# Nanobody Replacements at a Loop-Rich Face of YtxJ

The target is YtxJ, a bacillithiol system redox-active protein from Brevibacillus; the chain shown may be one domain of it. The binder is a nanobody, a single antibody domain whose three variable loops (CDR1, CDR2 and CDR3) sit on a conserved framework. Both chains are numbered sequentially from their first residue.

Target sequence: MSTYQELHSIEELNGFLETPGKKLLFKHSTVCPISTAAYEEFQAYLKEQAVQAAVILVREDRPVSNEVAERYGIKHESPQIFLLDGNDVKWHTSHWKITKASIGEAVAQ

Starting nanobody: QVQLQESGGGLVQAGGSLRLSCAASGRTSAIKEMGWFRQAPGTEREFVAAIDWSDGKTYYADSVKGRFTISIDKAKNTVYLQMNSLKPEDTAVYYCAAIADGWSGRSEHYWGQGTQVTVSS

Co-folded model of the target and the binder:
């Protein structure tokens, strides 16, 4: 069962991105039913798989959320999930496309 | 600035079918995705189905796969949910949702008022 860390600052984001290997980064809005549904899928995946993971709370930690979009040139969405390998984005998707199955398929590549 | 209006709900016997419609108005050119959620009394709102407007890809909750089909009519800005082989556990208020590009470059989420589907045994 994997857990995730919450990233509350750009320094924490940088530390997470510097960690080598495959990682999941999830952008979450706690007041949005679409994000809640995706978050449950993400948690279900982590429950069964050993993978490094982090969450950004897009409303509470907006500067961190914005930095991801600016750094990678990938339009902000909420919810949104990224598969990283080290500092590189390998795959990302958003909204109801975020499922336990789609995450598993991406990680297996 | 997207308004959503659901229709087609009602009372139906188990094993029956219903077709829900959701008509979008306003800034409909900004719509990227549309879908359906449902909420039964005493439960949390549950994802049902969604469709991507650009490529037509569909997504379904496991509980409805093979029984429900989502489709769109882009000319009418309308999404449909064909619900077949209905079961009492499908009883819920069904909400249409849309995800659209906002003016700030951020996606915005829009919801309809909901339509009641009741499946009797």
């Amino acid at each position: 069962m994997s857990t995730y860390q919450e990233l509350h600052s750009i320094e924490e984001l940088n530390g997470f991105l510097e960690t080598p290997g495959k990682k999941l980064l999830f952008k979450h809005s706690t007041v949005c039913p679409i994000s809640t549904a995706a978050y449950e899928e993400f948690q279900a995946y982590l429950k069964e798989q050993a993978v490094q993971a982090a969450v950004i709370l897009v409303r509470e930690d907006r500067p961190v959320s914005n930095e991801v979009a600016e750094r990678y040139g990938i339009k902000h969405e909420s919810p949104q999930i990224f598969l990283l390998d080290g500092n590189d984005v390998k795959w990302h998707t958003s909204h109801w496309k975020i499922t336990k199955a789609s995450i598993g398929e991406a990680v297996a590549q | 600035q997207v308004q959503l209006q659901e229709s087609g709900g009602g009372l139906v016997q188990a094993g029956g079918s219903l077709r829900l419609s959701c008509a979008a108005s306003g800034r409909t050119s900004a719509i990227k995705e549309m879908g359906w959620f449902r909420q039964a009394p005493g439960t949390e709102r549950e994802f049902v189905a969604a469709i991507d407007w650009s490529d037509g890809k569909t997504y379904y909750a496991d509980s409805v796969k093979g029984r429900f089909t989502i489709s769109i009519d882009k000319a009418k800005n309308t999404v449909y949910l064909q619900m077949n082989s209905l079961k009492p556990e499908d009883t819920a208020v069904y909400y249409c949702a849309a995800i659209a590009d906002g003016w700030s470059g951020r996606s915005e989420h829009y919801w309809g008022q909901g339509t009641q589907v009741t499946v009797s045994s």

Every structure and every verdict on binding below comes from computation; nothing here was measured in a laboratory.

In the starting model, the nanobody covers a patch of target loops with a short helical stretch beside them. Target Trp96 is the broadest contact. Around it gather the binder's Glu33 from CDR1, Ala50 from CDR2, Ala97 and Ile99 from CDR3, and framework residues Phe37 and Phe47. Ile99 also touches target Ile34 and His95, while binder His109 rests on target Cys32 and Ile34. Framework residues Phe37, Arg45 and Trp111 reach target Pro33.

Charge surrounds this center. Binder Lys32 pairs with target Glu77 but lies near target Lys75, a like charge. Binder Asp52 pairs with target Lys97, and binder Asp101 with target Lys75. Binder Arg106 sits near another positive residue, target Arg62.

## Design 1: lysine in place of His109

His109 lies in CDR3 of the starting design. What happens to predicted binding when lysine takes its place?

Result: The predicted effect is neutral, and the starting design remains the best design so far. His109 packs against target Cys32 and Ile34, and its side chain hydrogen-bonds to the backbone of target Ser78. Lys109 is modelled making the same contacts. Lysine's long chain and polar end can plausibly serve both roles, which would explain the lack of change.

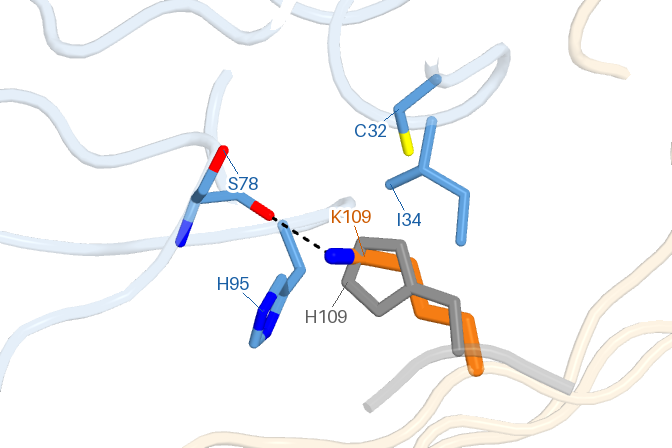
Lysine (orange) in place of the binder's His109 (gray), with target Cys32, Ile34, Ser78 and His95 in blue. Dashes in these pictures mark polar contacts in a single prediction; only those that persist from model to model count as bonds in the text.

## Design 2: serine in place of Gly105, asparagine in place of His109

Both replacements fall in CDR3 of the starting design. Can this pair of small polar residues serve there?

Result: The pair is predicted to diminish binding, so the starting design is kept. Gly105 makes only slight contact with target Lys75, whereas His109 has the packing and hydrogen bond described above. The model of the new pair is too uncertain to show which contacts survive. Asparagine is shorter than histidine or lysine and may cover target Cys32 and Ile34 less well, but the two changes cannot be separated.

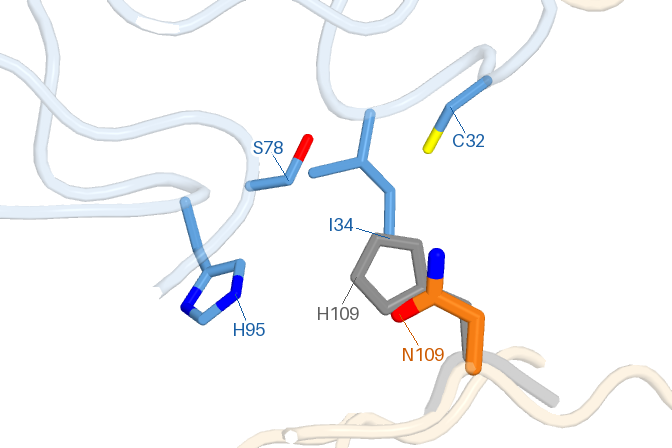
Asparagine in place of the binder's His109, with target Cys32, Ile34, Ser78 and His95.

## Design 3: methionine in place of His109

Here position 109 of the starting design changes alone. Is a long, flexible, hydrophobic side chain enough?

Result: The predicted effect is negative, and the starting design stays in place. Histidine both packs on target Cys32 and Ile34 and bonds to the backbone of target Ser78. Methionine could suit the packing but is a poor hydrogen-bonding partner, a likely reason for the loss. Its own contacts cannot be read reliably from the model.

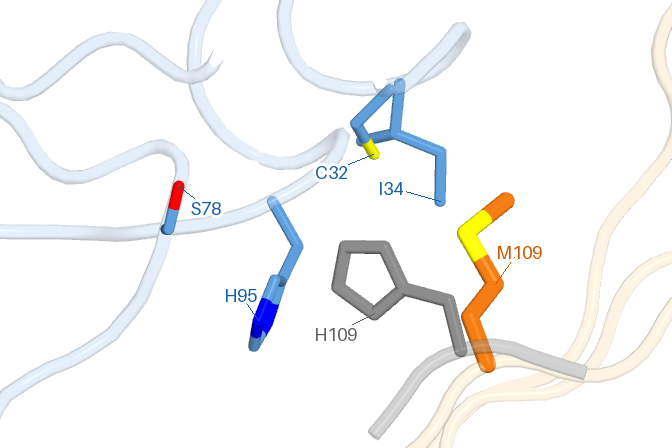
Methionine in place of the binder's His109, with target Cys32, Ile34, Ser78 and His95.

## Design 4: arginine in place of Gly35, lysine in place of Asp52 and Tyr59

Gly35 is in CDR1; Asp52 and Tyr59 are in CDR2. How does the starting design tolerate three added positive side chains?

Result: Binding is predicted to diminish by a large margin, and the starting design is retained. Gly35 only grazes target Trp96, but Asp52 forms a salt bridge with target Lys97, and Tyr59 packs on that same lysine. Placing positive charge near Lys97 probably replaces attraction with repulsion. No dependable arrangement emerges for the variant, and the share of each replacement is unknown.

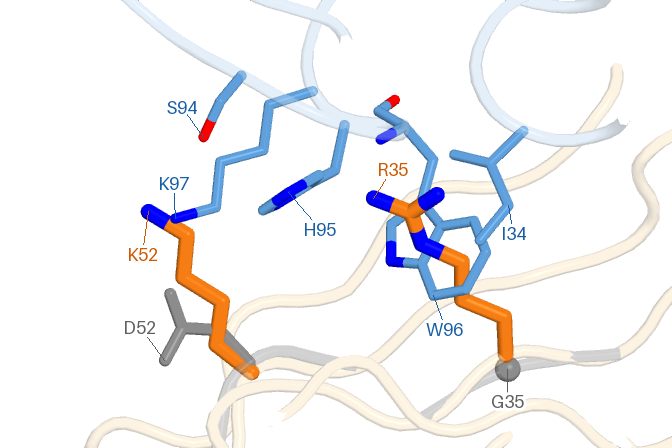
Arginine in place of the binder's Gly35 and lysine in place of its Asp52, laid onto the earlier design's pose, with target Ile34, Ser94, His95, Trp96 and Lys97.

## Design 5: leucine in place of Lys32, isoleucine in place of Glu33, phenylalanine in place of Ile99

The first two positions are in CDR1 and the third is in CDR3. Does a more hydrophobic surface help the starting design?

Result: The predicted effect is strongly negative; the starting design is still the best design so far. Lys32 has its salt bridge to target Glu77, and Glu33 hydrogen-bonds to target His95 while packing on His95 and Trp96. Leucine and isoleucine cannot replace those polar side-chain interactions, which may contribute to the loss. Ile99 packs on target Ile34, His95 and Trp96, and phenylalanine is bulkier there. The three effects remain entangled.

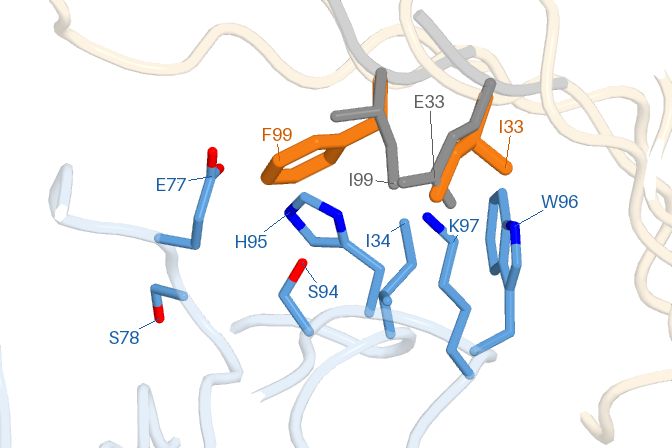
Phenylalanine in place of the binder's Ile99 and isoleucine in place of its Glu33, laid onto the earlier design's pose, with target Ile34, Glu77, Ser78, Ser94, His95, Trp96 and Lys97.

## Design 6: tyrosine in place of Ala50, isoleucine in place of Ser107

Ala50 belongs to CDR2 and Ser107 to CDR3. Can the starting design accept a larger side chain at each?

Result: This pair is predicted to diminish binding greatly, and the starting design is carried on unchanged. Ala50 packs on target Trp96, while Ser107 hydrogen-bonds to target Glu77. Tyrosine is much larger than alanine, and isoleucine's side chain cannot form a hydrogen bond. Either change could therefore hurt, but the pair does not reveal which one matters more.

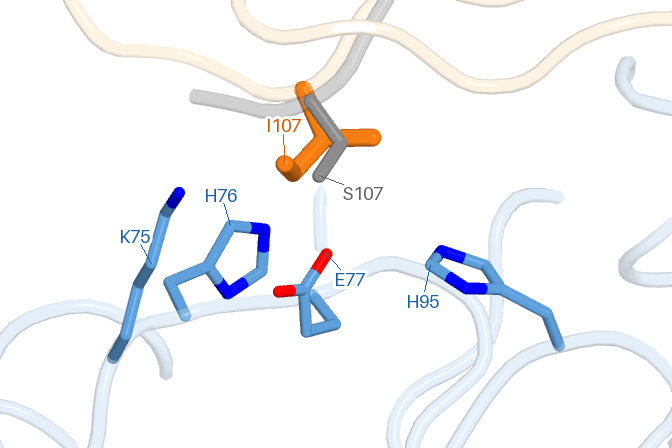
Isoleucine in place of the binder's Ser107, laid onto the earlier design's pose, with target Lys75, His76, Glu77 and His95.

## Design 7: leucine in place of Asp52, glutamate in place of Arg106, lysine in place of His109

Position 52 is in CDR2; 106 and 109 are in CDR3. What does this combination do to the starting design?

Result: The predicted effect is positive, and this becomes the best design so far. Asp52 loses its salt bridge, but Leu52 packs on target Lys97. Arg106 was near target Arg62; Glu106 instead packs on target His76 and hydrogen-bonds to target Ser78. Lys109 keeps the contacts of His109. Elsewhere, Tyr59 now packs on target Thr99, and the backbone of Ser107 bonds to target Glu77.

Removing the like charge at 106 may help. Lysine at 109 was neutral by itself in the starting design, but leucine at 52 and glutamate at 106 have not been isolated.

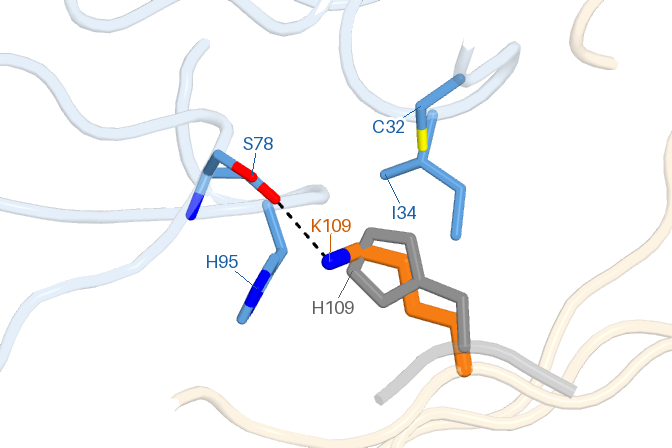
Lysine in place of the binder's His109, with target Cys32, Ile34, Ser78 and His95.

## Design 8: asparagine in place of Ile99

Ile99 is in CDR3 of the new best design. Can a polar side chain take over its position?

Result: Asparagine is predicted to diminish binding by a wide margin, so the best design so far keeps isoleucine. Ile99 packs on target Ile34, His95 and Trp96. Asparagine is more polar and offers less hydrophobic surface, which probably weakens this contact. The variant's own placement is unclear, but here the loss belongs to a single replacement.

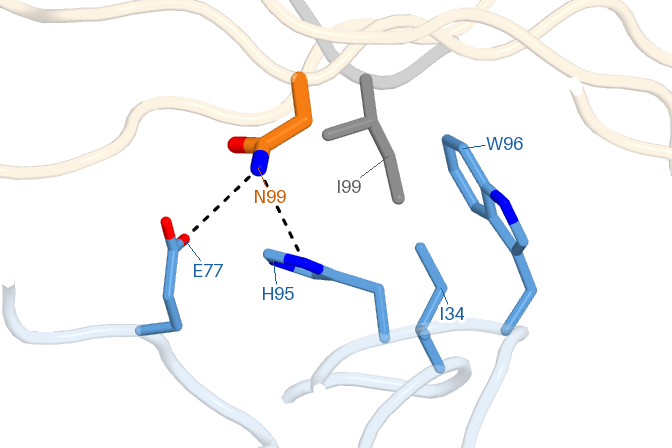
Asparagine in place of the binder's Ile99, with target Ile34, Glu77, His95 and Trp96.

## Design 9: aspartate in place of Lys32

Lys32 is in CDR1. What follows when its charge is reversed in the best design so far?

Result: The predicted effect is positive, and aspartate is carried forward. In this background, Lys32 is close to target Lys75, a like charge, and no longer shows its earlier salt bridge to target Glu77. Asp32 makes no steady contact, and Glu33 loses a hydrogen bond to target Trp96. Relief from positive-charge repulsion is therefore a more plausible explanation than any new contact.

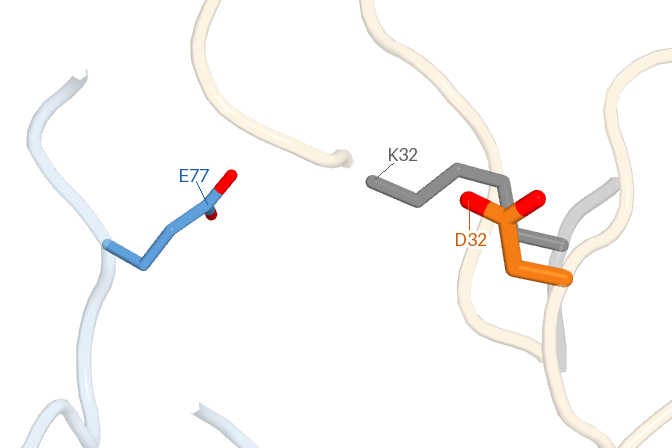
Aspartate in place of the binder's Lys32, with target Glu77.

## Design 10: glycine in place of Tyr59, tyrosine in place of Ile99, aspartate in place of Gly105

Position 59 is in CDR2, and the other two are in CDR3. Does the best design so far withstand all three replacements?

Result: Binding is predicted to diminish sharply, and the best design so far is unchanged. Tyr59 packs on target Thr99, and Ile99 on target Ile34, His95 and Trp96; the backbone of Gly105 hydrogen-bonds to target Lys75. Glycine removes the side chain at 59, a likely cost, while tyrosine makes 99 larger and more polar. With no trustworthy placement for the variant, the damage cannot be assigned.

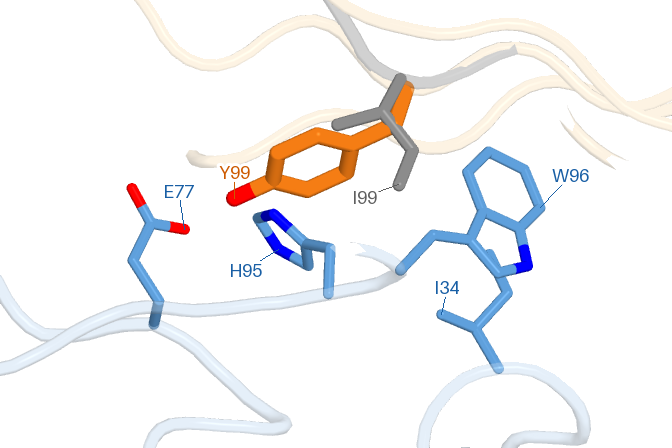
Tyrosine in place of the binder's Ile99, laid onto the earlier design's pose, with target Ile34, Glu77, His95 and Trp96.

## Design 11: alanine in place of Gly105

This CDR3 replacement adds a single methyl group to the best design so far. Does it matter?

Result: Predicted binding is essentially level, and glycine is retained. Gly105 has a backbone hydrogen bond to target Lys75; Ala105 shows only faint contact with target Lys75 and His76. Meanwhile Glu33 gains a hydrogen bond and packing with target His95, but Asp101 comes near target Glu77, a like charge. These gains and losses may roughly cancel.

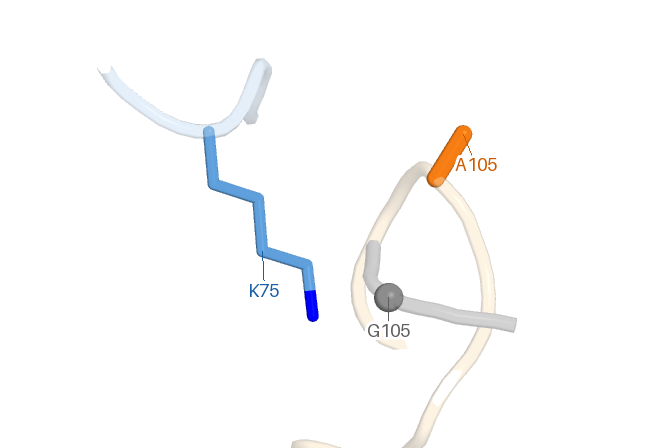
Alanine in place of the binder's Gly105, with target Lys75.

## Design 12: serine in place of Ala50

Ala50 is in CDR2. Can the best design so far accept a residue nearly as small, but polar?

Result: The predicted effect is strongly negative, and alanine stays. Ala50 packs on target Trp96, a large aromatic residue. Serine's hydroxyl group is probably less welcome against that surface than alanine's methyl. The model gives no reliable new contact to confirm this, though the replacement was tested alone.

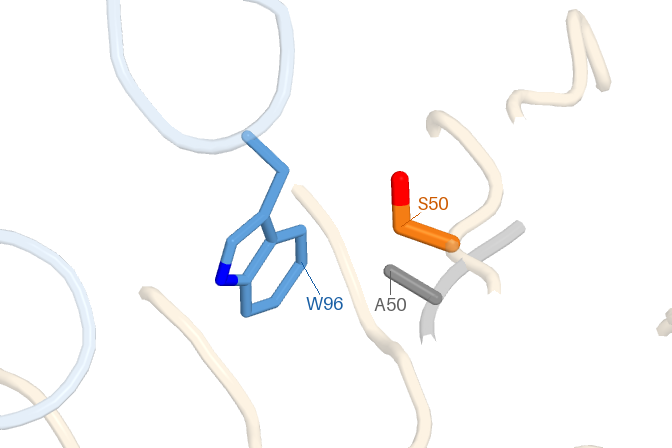
Serine in place of the binder's Ala50, with target Trp96.

## Design 13: glutamate in place of Asp55, glycine in place of Ser104

Asp55 is in CDR2 and Ser104 in CDR3. Can positions without steady target contacts still affect the best design so far?

Result: The pair is predicted to boost binding, and both replacements join the best design so far. Neither the old nor the new residues touch the target steadily, so the contacts do not explain the gain. Nor can it be credited to one replacement.

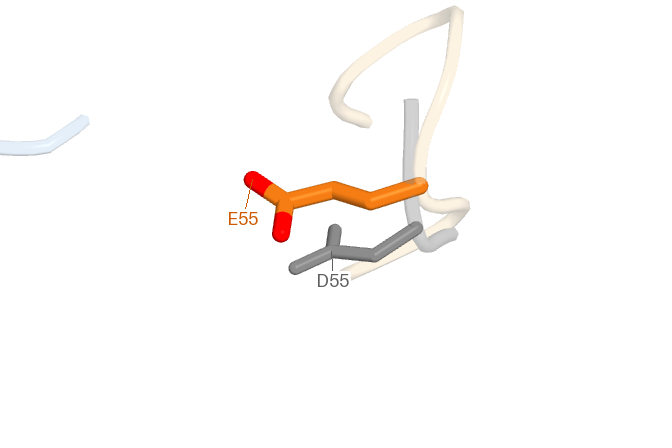
Glutamate in place of the binder's Asp55, with no target residue close enough to be drawn.

## Design 14: serine in place of Leu52, phenylalanine in place of Tyr59

Both positions are in CDR2 of the best design so far. Can they exchange these side chains without harm?

Result: The predicted effect is negative and large, so Leu52 and Tyr59 remain. Leu52 packs on target Lys97 and Tyr59 on target Thr99. Serine offers less packing surface than leucine, while phenylalanine keeps the aromatic ring but loses tyrosine's hydroxyl. Either loss might matter; the uncertain model cannot separate them.

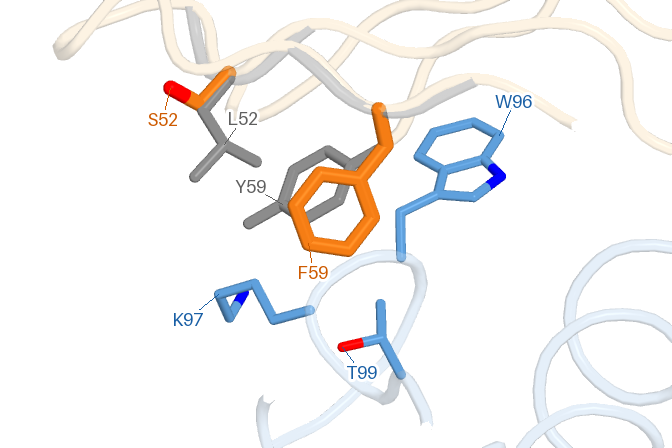
Phenylalanine in place of the binder's Tyr59 and serine in place of its Leu52, laid onto the earlier design's pose, with target Trp96, Lys97 and Thr99.

## Design 15: asparagine in place of Tyr59, leucine in place of Ile99

One replacement is in CDR2, the other in CDR3. Is the best design so far open to these alternatives?

Result: Together they are predicted to diminish binding heavily, and neither is adopted. Asparagine lacks the aromatic ring with which Tyr59 can cover target Thr99. Leucine is hydrophobic like isoleucine but shaped differently, at a position packed on target Ile34, His95 and Trp96. The pair leaves open whether leucine alone would be harmful.

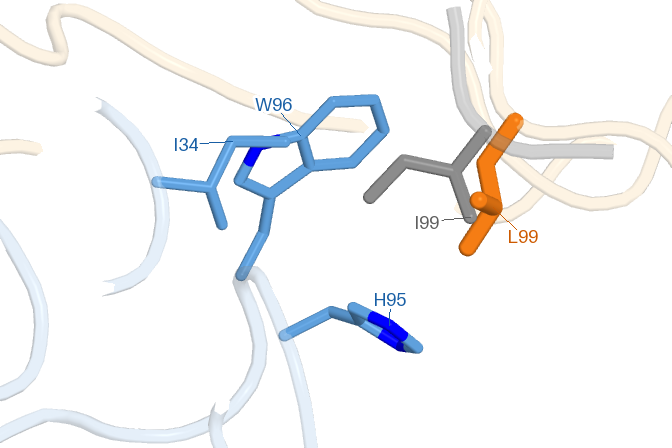
Leucine in place of the binder's Ile99, with target Ile34, His95 and Trp96.

## Design 16: asparagine in place of Ile99

The CDR3 replacement from Design 8 is now made in a background that also carries Asp32, Glu55 and Gly104. Does the changed setting alter the answer?

Result: No; the predicted effect is again strongly negative, and isoleucine is kept. Ile99 still packs on target Ile34, His95 and Trp96. The repeated loss supports the inference that this site disfavors asparagine's polarity, although the variant's exact placement remains unresolved.

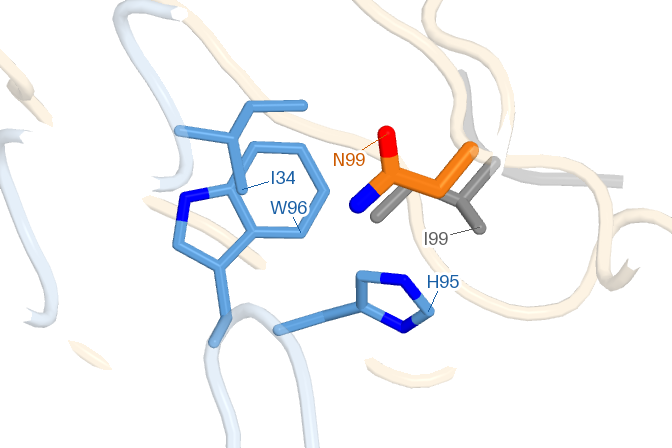
Asparagine in place of the binder's Ile99, laid onto the earlier design's pose, with target Ile34, His95 and Trp96.

## The overall best design

The overall best is the design reached in Design 13. It differs from the start by Asp32, Leu52, Glu55, Gly104, Glu106 and Lys109, and its predicted improvement over the start is large. Its interface is modelled with moderate confidence.

Final nanobody: QVQLQESGGGLVQAGGSLRLSCAASGRTSAIDEMGWFRQAPGTEREFVAAILWSEGKTYYADSVKGRFTISIDKAKNTVYLQMNSLKPEDTAVYYCAAIADGWGGESEKYWGQGTQVTVSS

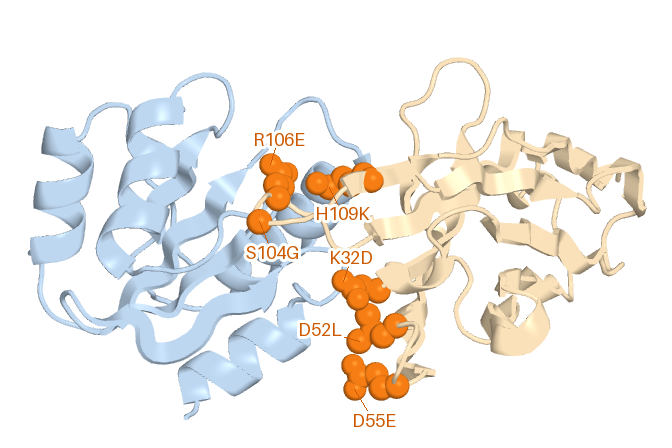
The whole final complex, with the target in pale blue, the binder in pale orange and the side chains that differ from the start as orange spheres.

## What this target wants from a binder

The predictions favor a compact hydrophobic center against target Ile34, His95 and Trp96. Isoleucine at binder position 99 is the clearest case: asparagine alone fails twice, while phenylalanine, tyrosine and leucine appear only in losing combinations. At position 50, small, nonpolar alanine suits target Trp96; serine alone is strongly unfavorable, and tyrosine fails in a pair.

Position 109 favors a side chain that can pack on target Cys32 and Ile34 while bonding to the backbone of target Ser78. Histidine and lysine perform alike; methionine is worse, as is asparagine when paired with serine at 105. Position 105 tolerates glycine or alanine, while its serine and aspartate variants were never isolated.

Near target Lys75 and Lys97, the predictions advise care with positive charge. Aspartate at 32 helps by itself, though leucine there belongs to a failed trio, so removing lysine is not a guarantee. Leucine at 52 and glutamate at 106 belong to a favorable combination, with their separate effects unknown. Tyrosine at 59 is the safest choice so far, since every tested departure loses, but always alongside other changes.

Finally, glutamate at 55 and glycine at 104 are favored only as a pair, without a contact-based explanation. The predictions favor keeping the hydrophobic center, matching charge around it, and testing combined changes separately before giving any one of them credit.